Biochemist: The target is a SpoVT-AbrB domain-containing protein from Pseudoalteromonas.

Target sequence: MFFKTTVWSSGKPNNITGAGFGIRIPKEIKENIFSEQWGHVLIKTNNHSFKVDITPGFWNKCNELRNPQIGLWLIENKLNHWKSGFPSEVGVEYLGSQDFKLTTI

Starting antibody Fv, numbered sequentially along each chain: VH: QVQLVQSGAEVKKPGASVKVSCKASGYTSGDYATSWVRQAPGQGIEWMGWIFLNIGYQNYAQKVQGRVTMTTDRSTSTAYMDLRSLRSDDTAVYYCARDTYKRHPNIMFIFTMDVWGQGTTVTVSS VL: DVVMTQSPLSLPVTLGQPASISCRSSQSLLLKIGINFLNWFQQRPGQSPRRLIYKGSNRSSGVPDRFSGSGSGTDFTLKISRVEAEDVGFYYCMQNFVTPLTFGGGTKVEIK

Predicted starting complex, target first:
């Protein structure tokens, strides 16, 4: 399974460390794939693998996976800048269990 | 009517390359994922990978990673699979298949191989 | 990779009698909303594969109602209620839950 996400950033993201970046999980994907029993997901890229914690806010407020390692991957792929109202897109492949792979699209 | 028509049979020597074409009619090839599979004589079916041009996504099976390139030409509605550095164990019938089911339009993509080409026999012998 | 195991490998059947083919996956193919990512294909002699069943139990368009899929999670069954001469060939299950997409080893159905 493959799905599209959009990049999220805080008001003041750090374009060196990757802090203040994440990806927005579509509501349909959260409902179809994610479990409320997950405390984290494992995010994979071509070069790295890292845990991203899932907070109660993910389920109750905003569908965002936030982590500096996501931010670093976005910076590496030049996805950390976009025209207002047109956020960068990130492809995601579901690998089973709690595992996901980021890909450029 | 949706159809996939593949190029004809090929005989190759080890170390050569082969490029199989898959022409779509009844839909635009770039608007759907195209999967490629192969079936060695008397054997089961092996997935080789897919390409979905409209979202810029492709994935190759690890066994053929580095030797395969999959492309789509929108102007001719034709998908291509180019397999390089051929070996005798690449002898198989190669199939293309249309491969997209959208559960939620433009969000989630599920690949099902709902329409298949007729197959292209590739023989690799010394 | 997800391993798909079919049984039997060979299935001789009498015309008009039922046939049943088993497929097992090395992991669950069930998504939490109740969708099974399991497909069945028929390959008649000398022909390309044809999708019979998707989502575990949904018949593809133009597939006769004598074909049915059942099961969930890791265990799946394809049934032919009354075998006809045109049903001779190979049958394959395939998972489309995760990449690489993987097929079962196949079941040869033949008339005895």
């Amino acid at each position: 399974m493959f799905f599209k996400t959009t990049v999220w950033s805080s008001g003041k993201p750090n374009n060196i460390t990757g802090a203040g970046f994440g990806i927005r999980i579509p509501k349909e994907i959260k409902e179809n794939i994610f479990s409320e029993q997950w405390g984290h997901v494992l995010i994979k890229t071509n070069n790295h693998s890292f845990k991203v914690d899932i907070t109660p806010g993910f389920w109750n407020k905003c569908n965002e996976l936030r982590n500096p390692q996501i931010g670093l991957w976005l910076i590496e792929n030049k996805l950390n800048h976009w025209k207002s109202g047109f956020p960068s897109e990130v492809g995601v492949e579901y690998l089973g269990s709690q595992d996901f792979k980021l890909t450029t699209i | 009517q949706v159809q996939l028509v593949q190029s004809g049979a090929e005989v190759k020597k080890p170390g050569a390359s082969v490029k199989v074409s898959c022409k779509a009619s009844g839909y635009t090839s770039g608007d759907y994922a195209t999967s490629w599979v192969r079936q060695a004589p008397g054997q089961g079916i092996e997935w080789m990978g897919w390409i979905f041009l409209n979202i810029g996504y492709q994935n190759y099976a690890q066994k053929v990673q580095g030797r395969v390139t999959m492309t789509t030409d929108r102007s001719t509605s034709t998908a291509y699979m180019d397999l390089r550095s051929l070996r005798s164990d690449d002898t198989a019938v190669y199939y293309c298949a249309r491969d997209t089911y959208k559960r939620h339009p433009n969000i989630m993509f599920i690949f099902t191989m709902d329409v298949w080409g007729q197959g292209t026999t590739v023989t690799v012998s010394s | 990779d997800v391993v798909m195991t079919q049984s039997p490998l060979s299935l001789p059947v009498t015309l008009g009698q039922p046939a049943s083919i088993s497929c097992r996956s090395s992991q669950s193919l069930l998504l939490k909303i109740g969708i099974n990512f399991l497909n069945w294909f028929q390959q008649r002699p000398g022909q390309s594969p044809r999708r019979l069943i998707y989502k575990g139990s949904n018949r593809s368009s133009g597939v006769p109602d004598r074909f049915s899929g059942s099961g969930s999670g890791t265990d799946f069954t394809l049934k032919i209620s009354r075998v006809e001469a045109e049903d001779v060939g190979f049958y394959y299950c395939m998972q489309n839950f995760v990449t690489p997409l993987t097929f079962g080893g196949g079941t040869k159905v033949e008339i005895k």

Structural biologist: Every structure and outcome here is predicted, and none rests on a binding measurement.

Biochemist: What does VH G56I + M108W + F109I do?

Structural biologist: Predicted binding is weaker. In CDR-H3, M108 lies against target M1 and I29, while F109 packs on target F2 and K4 and hydrogen-bonds to F2, backbone to backbone. W108 only grazes the target and I109 loses steady contact, which probably explains the decline. VH 56 is peripheral either way.

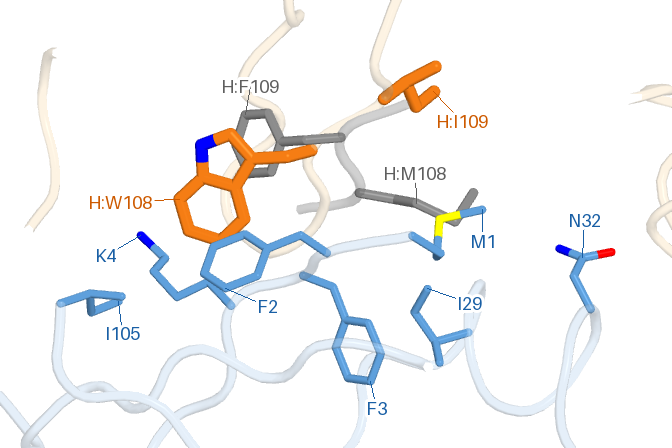
VH M108W + F109I near target M1, F2, K4 and I29, with old side chains gray, new ones orange and target residues blue. Dashes in these pictures mark polar contacts in a single prediction; the discussion ignores those that don't recur across predictions.

Biochemist: And VL L31Y, in CDR-L1?

Structural biologist: The modelled interface improves, making this the reference. Tyrosine keeps leucine's contacts with target M1, N32 and I33 and adds packing and a hydrogen bond to E28. A ring tipped with a hydroxyl seems to suit this partly polar helix. The pose also shifts, and VH F109 loses its backbone bond.

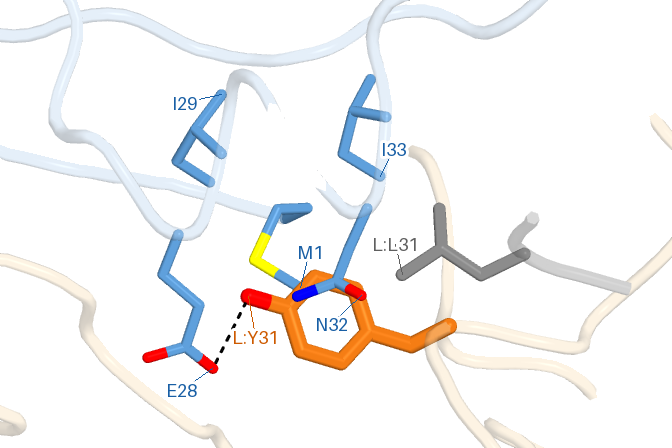
VL L31Y with target M1, E28, N32 and I33.

Biochemist: What about VH I55V + Y57F + F109G + VL Y31V?

Structural biologist: Predicted binding is much weaker, and the pose moves. VH V55 loses contact with target F2, and F57, lacking a hydroxyl, gives up the hydrogen bond to target E93, as does neighbouring N59. VL V31 touches target I33 and Y94 but leaves M1, E28 and N32. VH 109 has little contact before or after. The lost polar bonds plausibly matter.

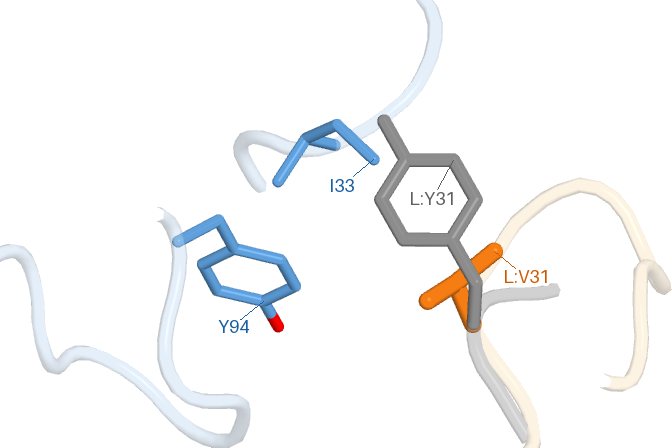
VL Y31V with target I33 and Y94, the old binder laid onto the new pose.

Biochemist: How does VH M108L + VL Q27N + V98A fare?

Structural biologist: It gives stronger predicted binding and becomes the reference. VH L108 keeps methionine's packing and backbone bond with target F2, VL A98 still rests on target Y94 and L95, and VL 27 stays marginal. VL T99 gains a backbone bond to target Y94. Perhaps alanine lets CDR-L3 settle against that strand, but no substitution is isolated.

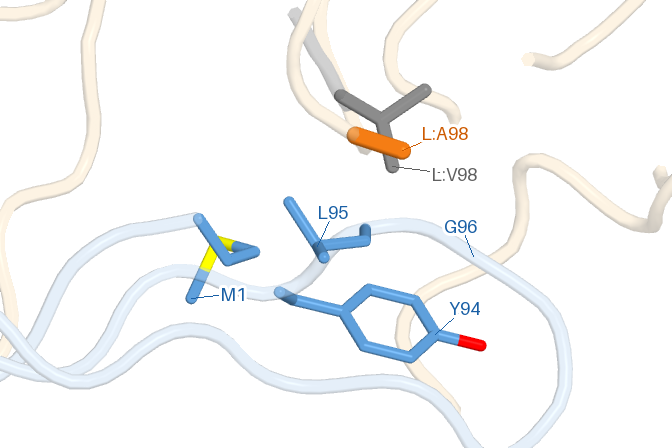
VL V98A beside target Y94, L95 and G96.

Biochemist: What happens with VH I55M + VL Y31V + I33V?

Structural biologist: The modelled interface deteriorates sharply, leaving no reliable pose. In the reference, VL Y31 covers target M1, N32 and I33, the backbone of VL I33 bonds to target N32, and VH I55 hardly touches. Losing the tyrosine is my suspect, though the new contacts are unknown.

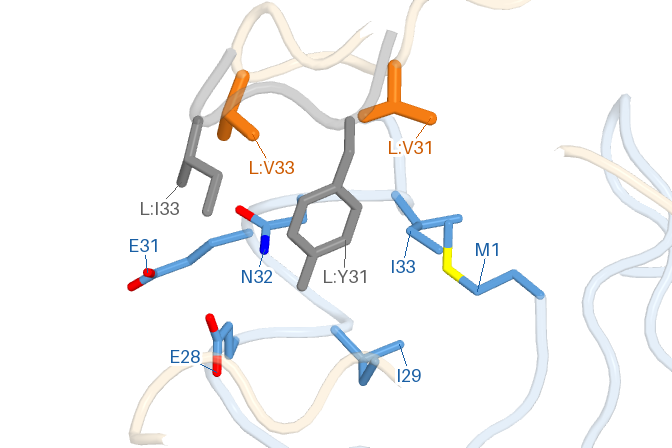
VL Y31V + I33V with target M1, E28, N32 and I33.

Biochemist: And VL F37Y + A98E + T99M?

Structural biologist: Predicted binding is far weaker, and the binder cannot be placed with confidence. F37 ordinarily packs on target M1, A98 on Y94 and L95, and T99 hydrogen-bonds to E93 and Y94. Methionine has no hydroxyl to offer, and glutamate would bring negative charge near target E93, so either could be responsible.

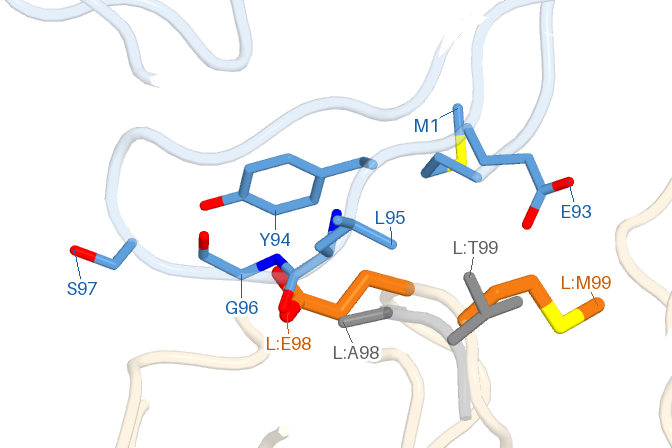
VL A98E + T99M near target E93, Y94 and L95, the variant laid onto the earlier pose.

Biochemist: What comes of VH G56I + VL F97Y?

Structural biologist: A large deterioration in the modelled interface. VL Y97 keeps phenylalanine's backbone bond to target M1 and its contacts with I33 and Y94, but no longer packs on M1. The hydroxyl may sit poorly in this hydrophobic spot. VH 56 remains at the edge, although replacing glycine could strain CDR-H2, and VH Y57 loses its packing on target E93.

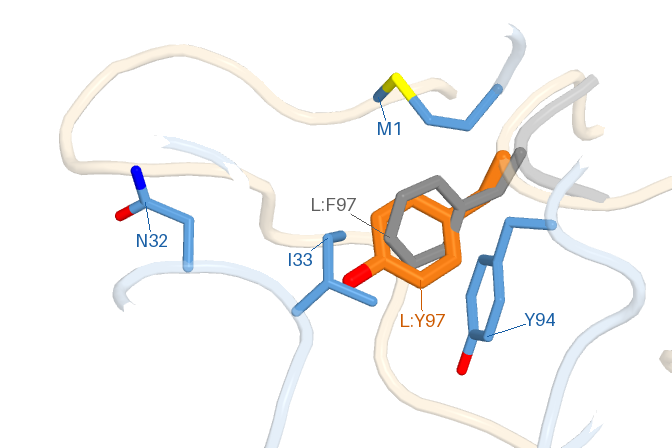
VL F97Y among target M1, I33 and Y94.

Biochemist: How about VL N27A + Y31H?

Structural biologist: Predicted binding weakens greatly, with no trustworthy pose. N27 only brushes target S97, so the likelier cause is histidine, smaller and more polar than the tyrosine that spans target M1, N32 and I33.

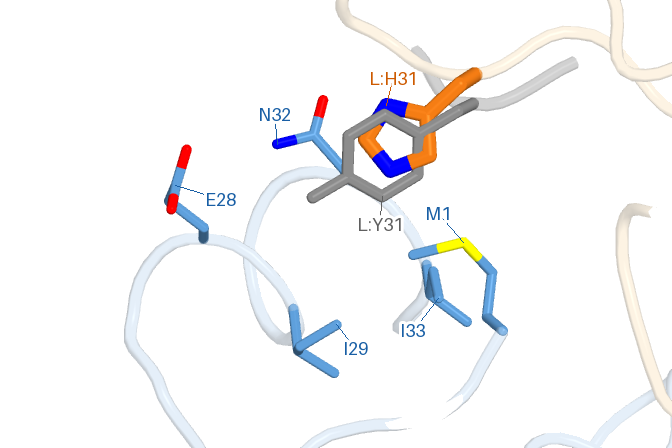
VL Y31H near target M1, N32 and I33, the variant laid onto the earlier pose.

Biochemist: And VH L108Y alone?

Structural biologist: The modelled interface deteriorates. Tyrosine retains leucine's packing and backbone bond with target F2 and also reaches K4, while VH I55 gains contact with F2. These contacts do not explain the decline.

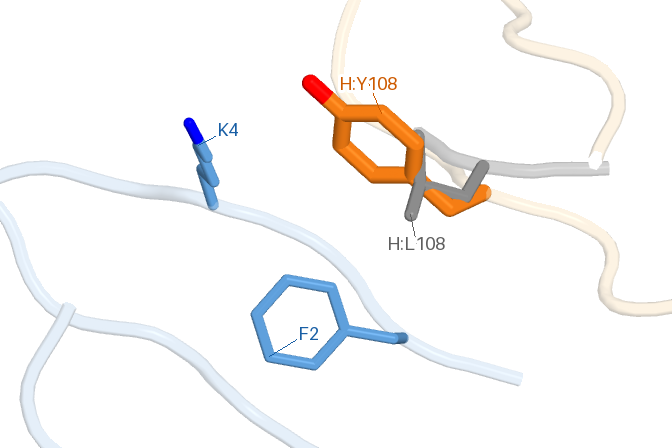
VH L108Y with target F2 and K4.

Biochemist: What does VL K32T + F37D + F97I do?

Structural biologist: It leaves predicted binding much weaker. T32 loses lysine's hydrogen bond to the backbone of target F34 and most of its contact with N32. Neither D37 nor I97 packs on target M1 as the phenylalanines do, though I97 keeps the backbone bond. Putting a carboxylate beside that hydrophobic side chain is probably costly.

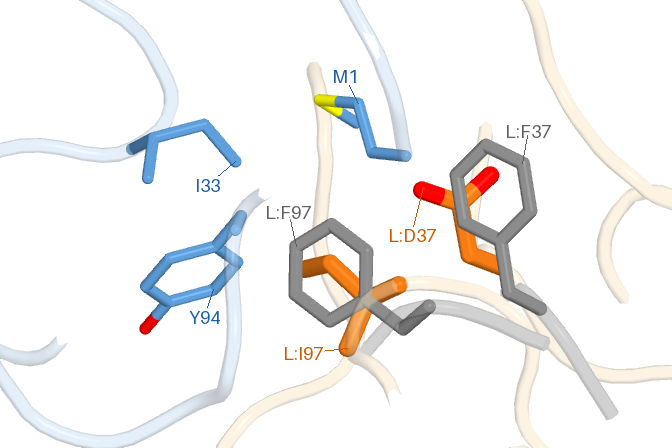
VL F97I + F37D with target M1, I33 and Y94.

Biochemist: And VH F109W + VL F37V?

Structural biologist: The modelled interface deteriorates severely, and no dependable pose emerges. Both phenylalanines pack on target M1 in the reference. Enlarging one and shrinking the other may spoil the fit around it.

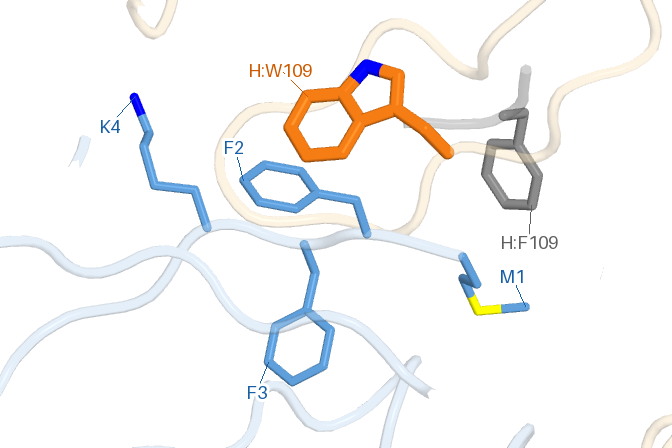
VH F109W near target M1, F2, F3 and K4.

Biochemist: What about VH Y57H + VL N27Q?

Structural biologist: Predicted binding is stronger, so this is the new reference. VH H57 still packs on target F2, adds T103 and hydrogen-bonds to E93, where the tyrosine was only packing. Restoring the longer glutamine at VL 27 brings contact with target G96 and hydrogen bonds to Y94 and the S97 backbone. VH F109 regains its backbone bond to target F2, while VL T99 loses its bond to E93. Either substitution could account for the gain.

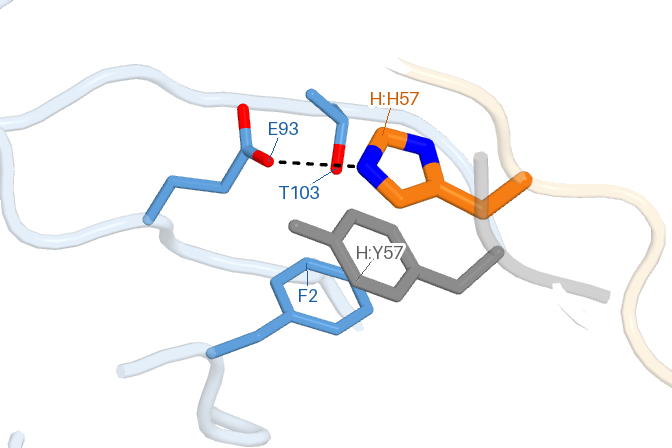
VH Y57H with target F2, E93 and T103.

Biochemist: How does VH F52I + H104R + L108Y + VL F97L turn out?

Structural biologist: The modelled interface improves, and the variant takes over as the reference. VH I52 keeps the contact with target F2, and VH 104 goes from grazing E28 to no steady contact. VH Y108 leaves target F2, F3, K4 and I105 for M1 and I29. VL L97 retains the backbone bond to target M1 and packing on Y94, but stops packing on M1 and I33. Since L108Y is unfavorable alone, its effect may depend on its neighbours, or the other substitutions may outweigh it.

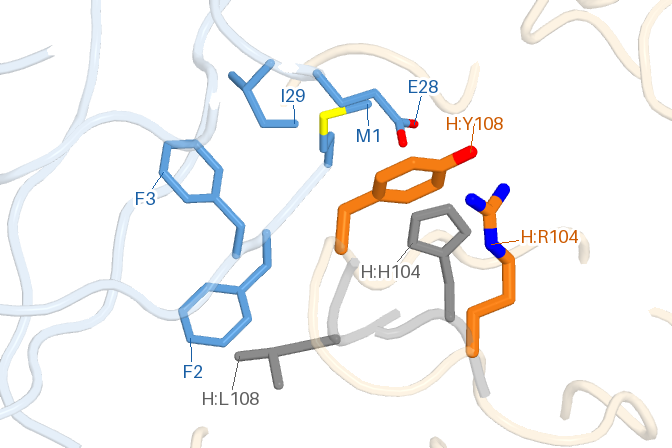
VH L108Y + H104R near target M1, F2, E28 and I29, the old binder laid onto the new pose.

Biochemist: And VH R104P + VL Q27N + N96A + A98R?

Structural biologist: Predicted binding is far weaker. VL N27 loses all of glutamine's contacts. VL R98 bonds to the backbone of target L95 but no longer packs on Y94, and VH H57 loses its hydrogen bond to target E93. These losses seem to outweigh a new backbone bond from VL A96 to target M1. VH 104 stays out of contact, though proline could reshape the loop.

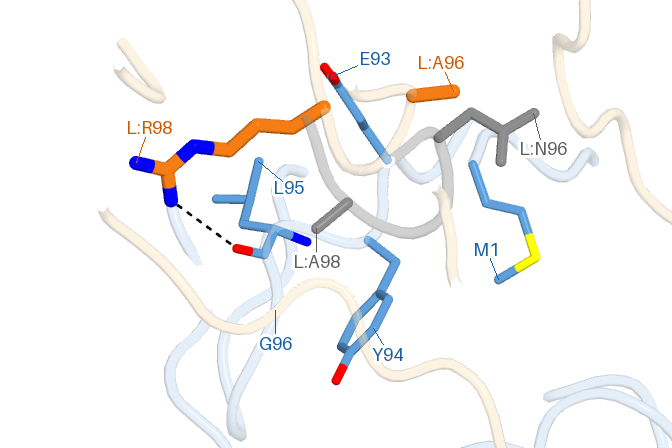
VL A98R + N96A with target M1, Y94 and L95.

Biochemist: What happens with VL L30E + N96T + A98T + T99F?

Structural biologist: The modelled interface deteriorates. T96 gains a backbone bond to target M1, T98 extends alanine's contacts to target G96, and F99 keeps the backbone bond to target Y94 while adding packing on M1, F2 and E93. E30 loses only a faint touch on target N32. The contacts offer no clear explanation.

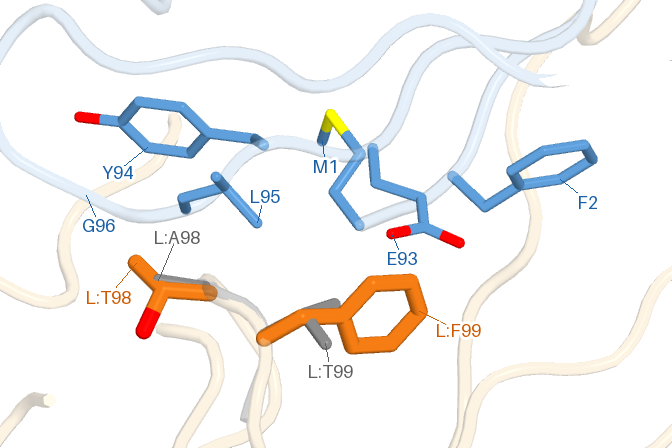
VL T99F + A98T with target M1, F2 and E93 to G96.

Biochemist: Which design is best overall?

Structural biologist: The one carrying VH F52I + Y57H + H104R + M108Y + VL L31Y + V98A + F97L. Its modelled interface is confident, and predicted binding is far stronger than at the start.

Final sequence: VH: QVQLVQSGAEVKKPGASVKVSCKASGYTSGDYATSWVRQAPGQGIEWMGWIILNIGHQNYAQKVQGRVTMTTDRSTSTAYMDLRSLRSDDTAVYYCARDTYKRRPNIYFIFTMDVWGQGTTVTVSS VL: DVVMTQSPLSLPVTLGQPASISCRSSQSLLYKIGINFLNWFQQRPGQSPRRLIYKGSNRSSGVPDRFSGSGSGTDFTLKISRVEAEDVGFYYCMQNLATPLTFGGGTKVEIK

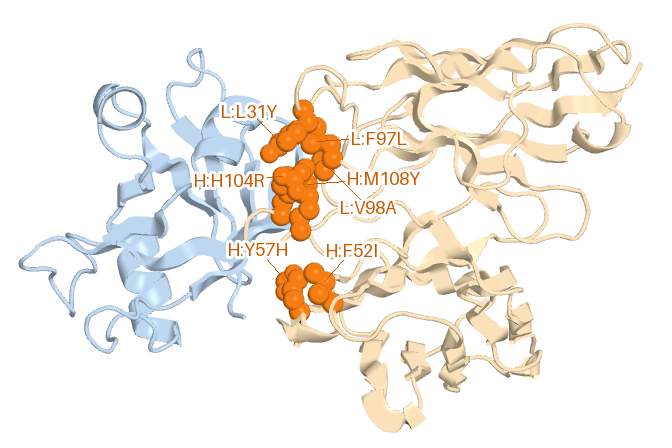
The final complex, with the target pale blue, the binder pale orange and side chains differing from the start as orange spheres.

Biochemist: So what does this target want from a binder?

Structural biologist: The predictions favor hydrophobic and aromatic side chains around its N-terminus. VH Y108, I110, VL Y31 and F37 surround target M1, and VH I52, I55, H57 and F109 cover target F2. VL L97 and VH F109 add backbone bonds to those two residues.

On the target's helix, they favor tyrosine at VL 31, the only gain traced to a single substitution, with VH I107 against E28 and I29. Along the target's E93 to S97 stretch, they favor hydrogen-bond donors at VH H57, N59 and VL Q27, a small alanine at VL 98, and the backbone bond from VL T99.

They argue against shrinking VL Y31, replacing VL F37 or VH F109, and putting charge at VL 98, although these warnings all come from combined substitutions. Extra contacts alone do not guarantee stronger predicted binding.